The binder covers a largely helical face of GspF, a protein of the bacterial general secretion pathway. Nonpolar and aromatic side chains form the middle of this surface, with charged residues and loops around its rim.

Target sequence: MSLRRARSVDEYVEWVRQAVFEVDDLRDCLEYESEDLATFPAFLDPLEAGIKAIYTAMKDGSYAFGREDLPFMDLAGKYAEEIPFHTLLKQINETHRRGIDVGGDDA

The starting binder is an 89-residue miniprotein: MSYHQRFEAEAREIFAELRALDAASGRSVRGQYIDRMHLLMIQELILAEEGDPRVEEVRARMREFLAELRRILEEKRAEVAATGGPPNN

Predicted complex (target, then binder):
């Protein structure tokens, strides 16, 4: 499946909620498998913070669509093989940059 | 239908007429209003599903947004009529 934009507000919010769930799940998996939490991958904290900041901004009314990549996209690209949900993040970013795909509904 | 879906349906009716009038006038402001509509819908959806009482403030802003769209539509109708050649109504 190629990258696409969310086709509705409901879908976009669901994608962001899913991303929050996936980053929490990734941390939980690594904590379960690790005997030494100090060895977590360096990308995890800033990735988690960046994803959750988008959801918080949506909720408090400070979120805006924009022309630039979301702050976590450099990390998502650099560590794509370690992030099982990196395609979800790319699609969130595409929607962020181009807005909701209103297609024929706007015609 | 949810609140944000009813809001969207109403806004889309206004956008459809604005699109026709924008083609007649050669100017468009619809894109920035579409983004604003979506941002209000995002916030309302999240707050409503979480049971957050701030949702009522967002719904008040959504009603103000529709009122603003209607005012813009009325101004566009008058502008097109005043230039002596409205398209089919």
């Amino acid at each position: 499946m190629s990258l696409r934009r969310a086709r509705s507000v409901d879908e976009y919010v669901e994608w962001v909620r899913q991303a929050v769930f996936e980053v929490d799940d990734l941390r939980d998996c690594l904590e379960y498998e690790s005997e030494d939490l100090a060895t977590f991958p360096a990308f995890l904290d800033p990735l988690e913070a960046g994803i959750k900041a988008i959801y918080t901004a949506m909720k408090d009314g400070s979120y805006a669509f924009g022309r630039e990549d979301l702050p976590f996209m450099d990390l998502a690209g650099k560590y794509a093989e370690e992030i099982p949900f990196h395609t979800l993040l790319k699609q969130i970013n595409e929607t962020h940059r181009r807005g909701i795909d209103v297609g024929g509904d706007d015609a | 239908m949810s609140y944000h879906q009813r809001f969207e349906a109403e806004a889309r009716e206004i956008f459809a007429e604005l699109r026709a009038l924008d083609a007649a006038s050669g100017r468009s402001v619809r894109g920035q209003y579409i983004d604003r509509m979506h941002l209000l819908m995002i916030q309302e959806l999240i707050l409503a599903e979480e049971g957050d009482p701030r949702v009522e403030e967002v719904r008040a802003r959504m009603r103000e947004f529709l009122a603003e769209l209607r005012r813009i539509l009325e101004e566009k109708r008058a502008e097109v009529a005043a230039t002596g050649g409205p398209p089919n109504n």

Its second helix lies across the target's Val9, Tyr12, Val13, Met58 and Phe65, bordered by Asp10, Arg17 and Lys59. All structures here are predicted, and every effect on binding is judged by computation rather than measured. Each step alters the reference, the best design so far.

## Step 1: Positions 45 and 54

Predicted binding strength for the Leu45Ile/Arg54Lys variant seems level with the reference. In the second helix, isoleucine keeps leucine's contacts with the target's Asp10 and Val13 and also reaches Val9. In the third, Arg54 sits near the like-charged target Lys59, whereas lysine has no steady partner. These conservative substitutions preserve the local chemistry, and neither is kept.

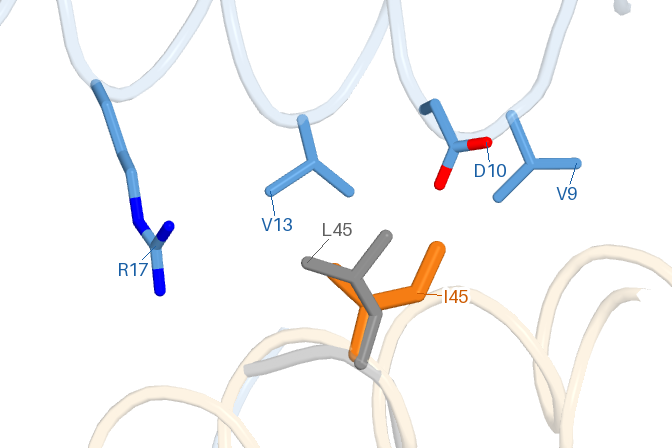
Leu45Ile near target Val9, Asp10, Val13 and Arg17, with the old side chain gray, the new one orange and target residues blue. These views use one predicted model apiece and draw its polar contacts as dashes; the discussion ignores those that don't recur across predictions.

## Step 2: Positions 12 and 38

With Arg12Lys/His38Leu, the binder is expected to grip the target about as well as before. Arg12, in the first helix, forms a salt bridge with the target's Asp105, while lysine only grazes Val102. Leu38 rests against the same target residues as histidine, Val9, Phe65 and Ile100, suggesting that this site needs bulk more than a polar ring. The reference stands.

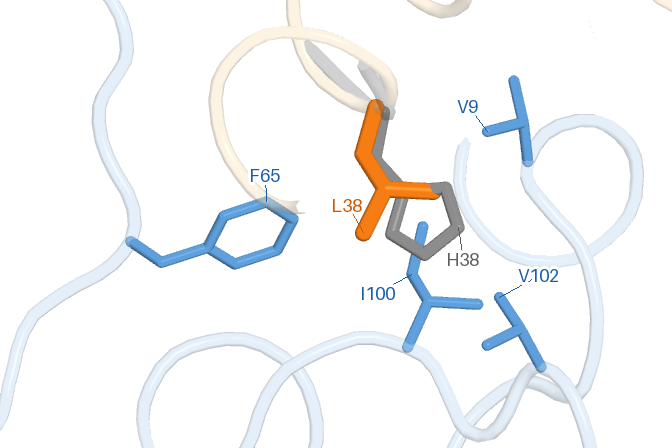
His38Leu beside target Val9, Phe65, Ile100 and Val102.

## Step 3: Positions 12 and 49

For Arg12His/Glu49Ile, predicted binding holds steady. His12 has no lasting target contact, and Ile49 replaces a salt bridge to the target's Arg17 with simple packing. The binder's Glu50 now pairs with Arg17 and leans on the target's Tyr55, which may compensate. The pair is set aside.

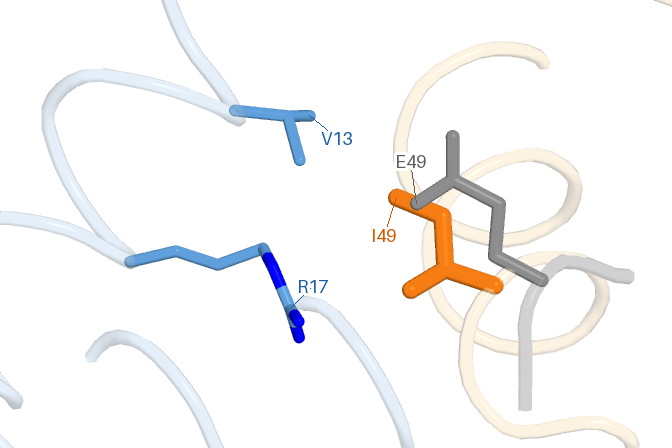
Glu49Ile beside target Val13 and Arg17.

## Step 4: Positions 12 and 39

Arg12Thr/Leu39Phe brings no departure from the reference in computed affinity. Thr12 also gives up the bridge to the target's Asp105, which now looks dispensable. Phe39 lies on the target's loop at Tyr63, Ala64 and Phe65, as leucine does, and the binder's Arg54 gains a salt bridge to target Asp60. Neither substitution is retained.

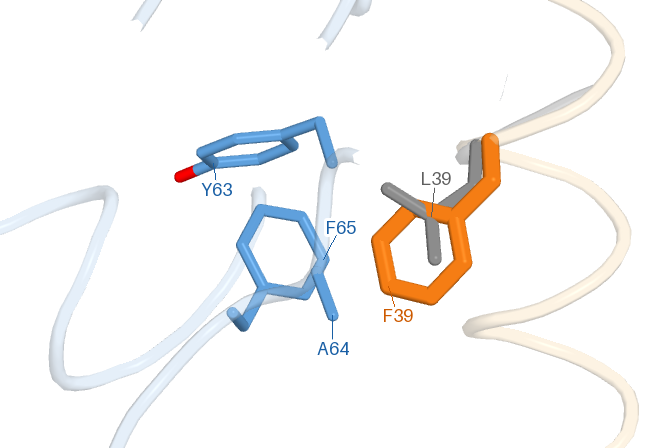
Leu39Phe against target Tyr63, Ala64 and Phe65.

## Step 5: Position 42

The Ile42Leu variant seems to match the reference in predicted binding strength. Ile42 sits at the center of the nonpolar patch, against the target's Val9, Tyr12, Val13 and Met58. Leucine trades Val13 for Tyr63, and the bridge from binder Arg54 to target Asp60 appears again. Either aliphatic shape apparently fills the site, and isoleucine stays.

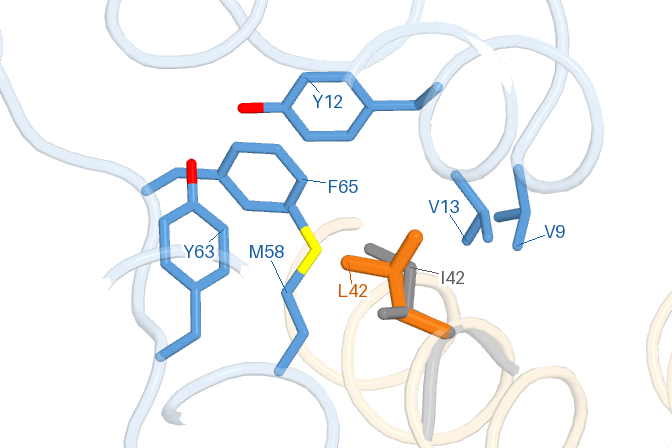
Ile42Leu among target Val9, Tyr12, Val13, Met58, Tyr63 and Phe65.

## Step 6: Positions 35 and 45

With Asp35Asn/Leu45Lys, the modelled binder grips the target better. Asn35 rests on the target's Phe65 as aspartate does. Lys45 keeps leucine's packing on target Asp10 and Val13 and adds a salt bridge to Asp10, though it approaches the positive Arg17. A hydrocarbon stem with a charged tip plausibly suits this border between nonpolar and acidic surface.

Elsewhere, the binder's Gln5 gains a hydrogen bond to Asp10, its His4 stops packing there, and its Arg54 pairs with target Asp60. This step cannot apportion the credit, and both substitutions enter the new reference.

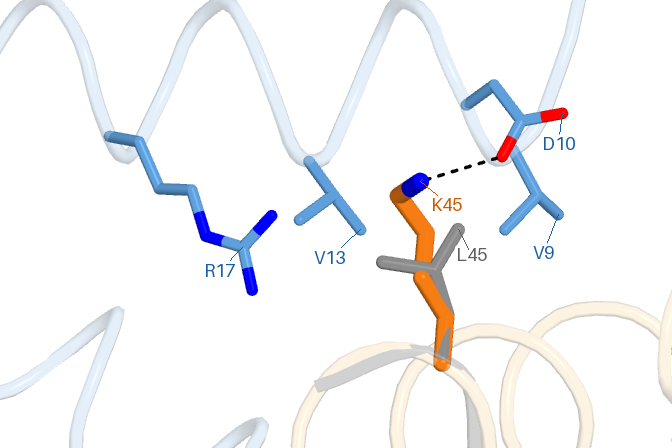
Leu45Lys beside target Val9, Asp10, Val13 and Arg17.

## Step 7: Histidine at 35 and 45

For Asn35His/Lys45His, computed binding is unchanged. His35 still touches the target's Phe65. His45 packs on target Asp10 and Val13, with neither the salt bridge nor the like-charge approach to Arg17, and binder Arg54 leaves target Asp60. The bridge from position 45 thus seems inessential, perhaps because an attraction and a repulsion vanish together. Asn35 and Lys45 remain.

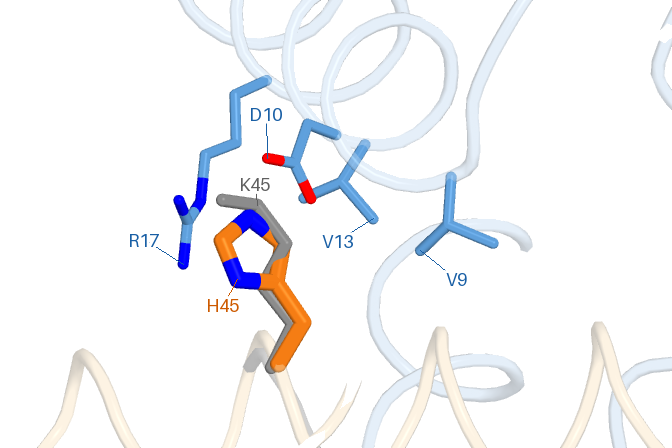
Lys45His beside target Val9, Asp10, Val13 and Arg17.

## Step 8: Position 71

Arg71Glu leaves predicted affinity where it was. Neither side chain at this third-helix position makes steady contact with the target, which probably explains why reversing the charge has no effect. Arginine is retained.

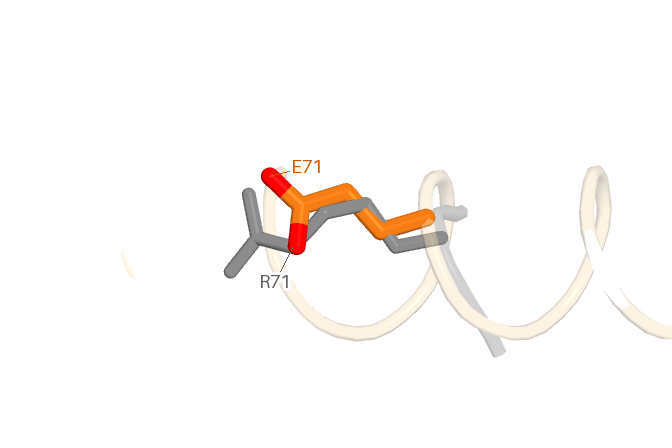
Arg71Glu, with no target residue close enough to be drawn.

## Step 9: Position 28

Predicted binding strength for the Ser28Ala variant seems higher than for the reference. Neither serine nor alanine has a steady target contact from this spot in the second helix. However, the binder's Arg19 gains a hydrogen bond to the backbone of target Asp106, and its Arg30 packs against Asp106 and recovers a salt bridge seen in the starting design. Alanine favors helices and may steady this region, though that is only an inference. Ala28 is carried forward.

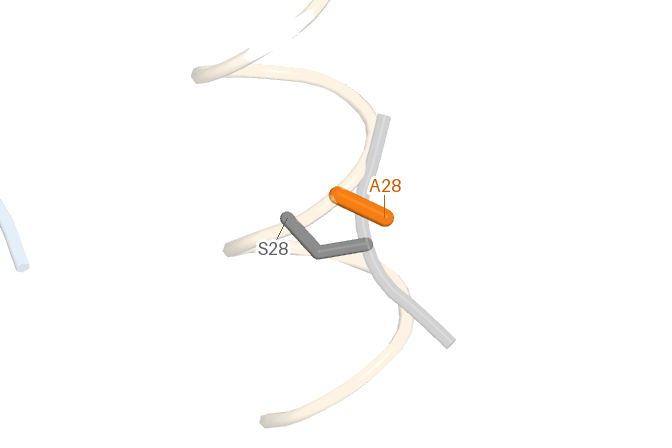
Ser28Ala, with no target residue near enough to be shown.

## Step 10: Positions 39 and 41

With Leu39Phe/Met41Ile, the binder is predicted to grip the target far worse. Phe39 still covers the target's Tyr63, Ala64 and Phe65, and Ile41, like methionine, touches Val9. The losses lie elsewhere: binder Arg19 and Arg30 give up their polar links to target Asp106, and binder Ile42 leaves target Tyr12.

Phe39 is tolerated in step 4, so suspicion falls on Ile41, whose branching near the backbone may disturb how the helix sits. It is not tested alone, however, and the background has changed. Both substitutions are dropped.

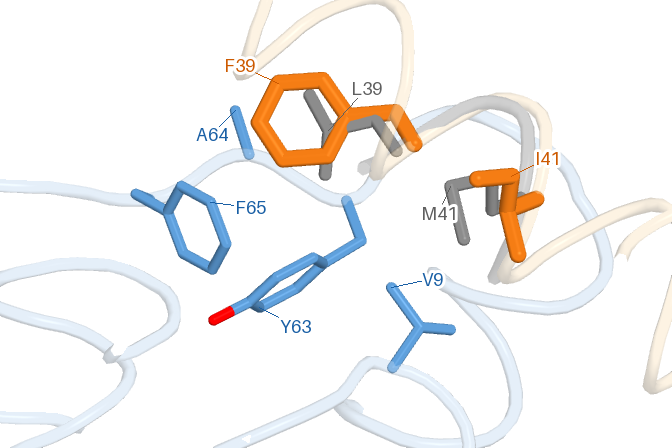
Leu39Phe/Met41Ile against target Val9, Tyr63, Ala64 and Phe65.

## Step 11: Position 19

For Arg19Tyr, modelled binding stays steady. From the first helix, arginine hydrogen-bonds to the backbone of the target's Asp106 and Ala107 and lies against Ala107, while tyrosine makes no lasting contact. These links to the target's tail seem to contribute little, so they are unlikely to explain step 9 by themselves. Arg19 stays.

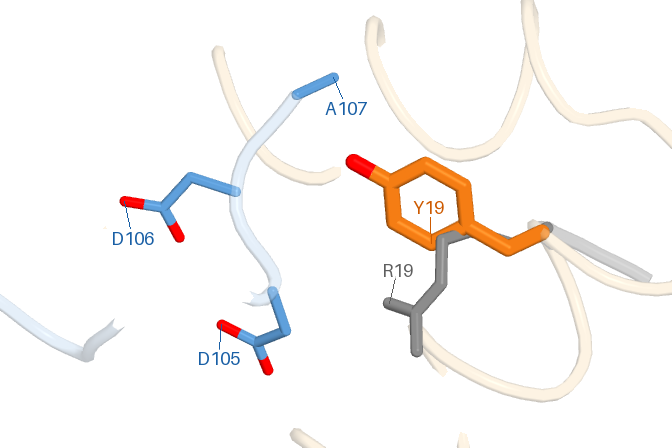
Arg19Tyr near target Asp105, Asp106 and Ala107.

## Step 12: Aspartate at 35

Asn35Asp produces no change in computed affinity. Both side chains rest on the target's Phe65, a contact that appears indifferent to their charge. Because this undoes half of step 6 at no evident cost, Lys45 is the likelier source of that gain. The reference keeps Asn35.

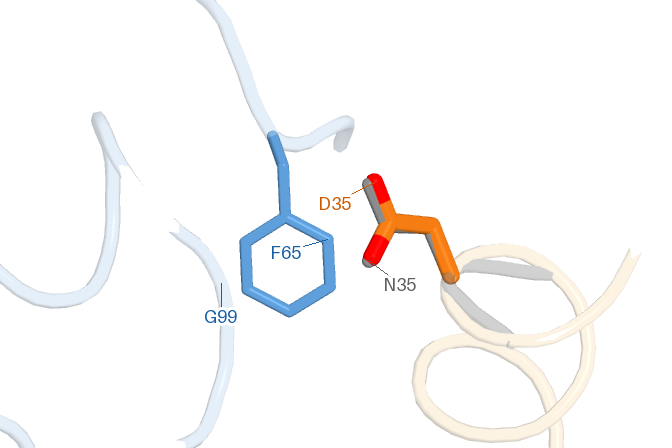
Asn35Asp beside target Phe65 and Gly99.

## Step 13: Position 67

The Ala67Glu variant seems level with the reference in expected binding strength. Like position 71, this third-helix site has no steady target contact before or after, so the added acid finds no partner there. It is not adopted.

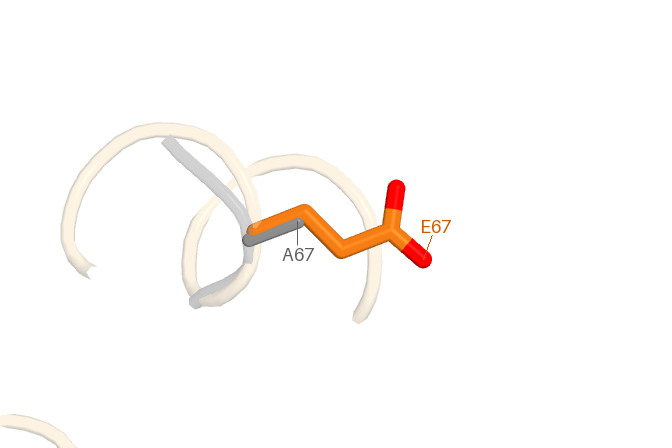
Ala67Glu, with no target residue within drawing range.

## Step 14: Position 43

With Gln43Glu, the predicted grip on the target is about the same. Glutamine hydrogen-bonds to the backbone of target Lys59 and packs against Lys59 and Gly61. Glutamate, which lacks the amide donor, keeps only Gly61. The binder's Leu47 also loses touch with Lys59, but its Arg54 escapes that residue's like charge, possibly offsetting the losses. Gln43 remains.

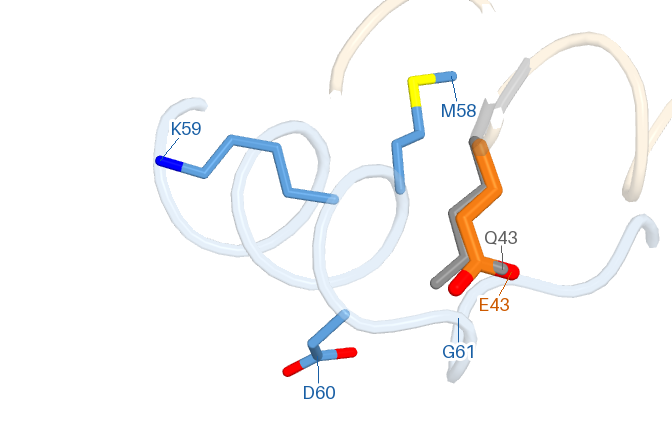
Gln43Glu beside target Met58, Lys59, Asp60 and Gly61.

## Step 15: Positions 12 and 41

For Arg12Met/Met41Trp, predicted binding is lower. In the reference, Arg12 only brushes the target's Val102 and Asp106, and methionine has no steady contact. Trp41 still meets target Val9, but binder His4 and Gln5 lose their hydrogen bonds to target Asp10, and binder Arg19 loses its bond to Asp106.

Earlier variants tolerate changes at position 12, so the bulky indole is the likelier cause, perhaps by displacing the first helix. The pair leaves this unproven and is discarded.

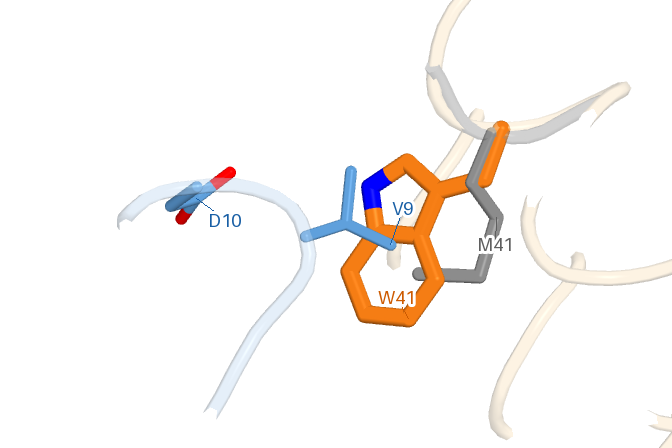
Met41Trp beside target Val9 and Asp10.

## Step 16: Position 5

Gln5Lys matches the reference in predicted affinity. In the first helix, a hydrogen bond to the target's Asp10 becomes a salt bridge, and binder Glu49 no longer lies close to that acid. Asp10 already has binder His4 and Lys45 as partners, so another positive charge may add little. Gln5 is kept.

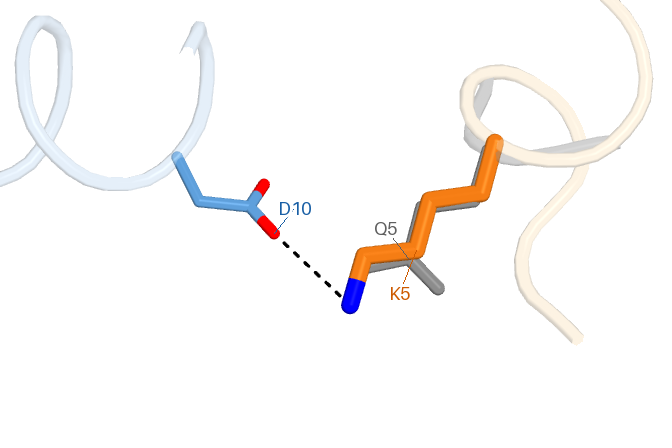
Gln5Lys beside target Asp10.

## The final design and its target

The best design carries Ser28Ala/Asp35Asn/Leu45Lys. It is predicted to bind far better than the starting design, and its interface is modelled with confidence.

Final sequence: MSYHQRFEAEAREIFAELRALDAASGRAVRGQYINRMHLLMIQEKILAEEGDPRVEEVRARMREFLAELRRILEEKRAEVAATGGPPNN

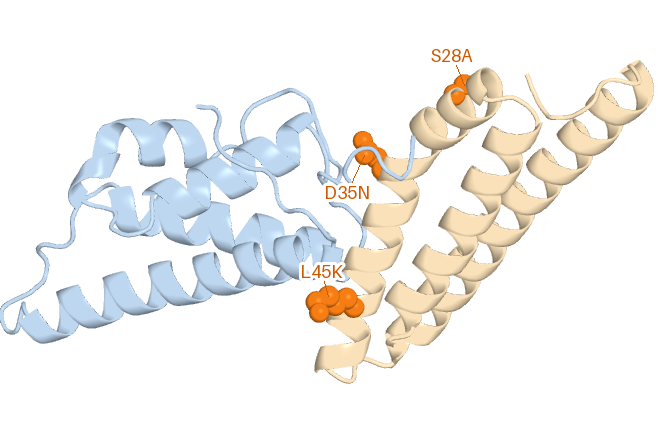
The final complex, with the target pale blue, the binder pale orange and side chains that differ from the start as orange spheres.

The predictions favor a binder helix that lays nonpolar side chains across the target's central patch. Binder position 42 takes isoleucine or leucine against Val9, Tyr12 and Met58, while the untested Ile46 covers Val13, Tyr55, Met58 and Lys59. Histidine or leucine serves at binder position 38, and leucine is a safe choice at 39, both beside target Phe65.

At the rim, binder position 45 appears to prefer lysine or histidine, which can pack on target Val13 while presenting a polar group toward Asp10. Alanine is favored over serine at 28, apparently indirectly. The binder's Glu50, never varied, pairs with target Lys59, while binder positions 5, 12, 19, 35, 43 and 49 tolerate changes to their polar groups.

The main thing to avoid is replacing the binder's slender, flexible Met41 beside target Val9 with a branched or bulky residue. Both predicted declines include such a change, although each comes with a second substitution.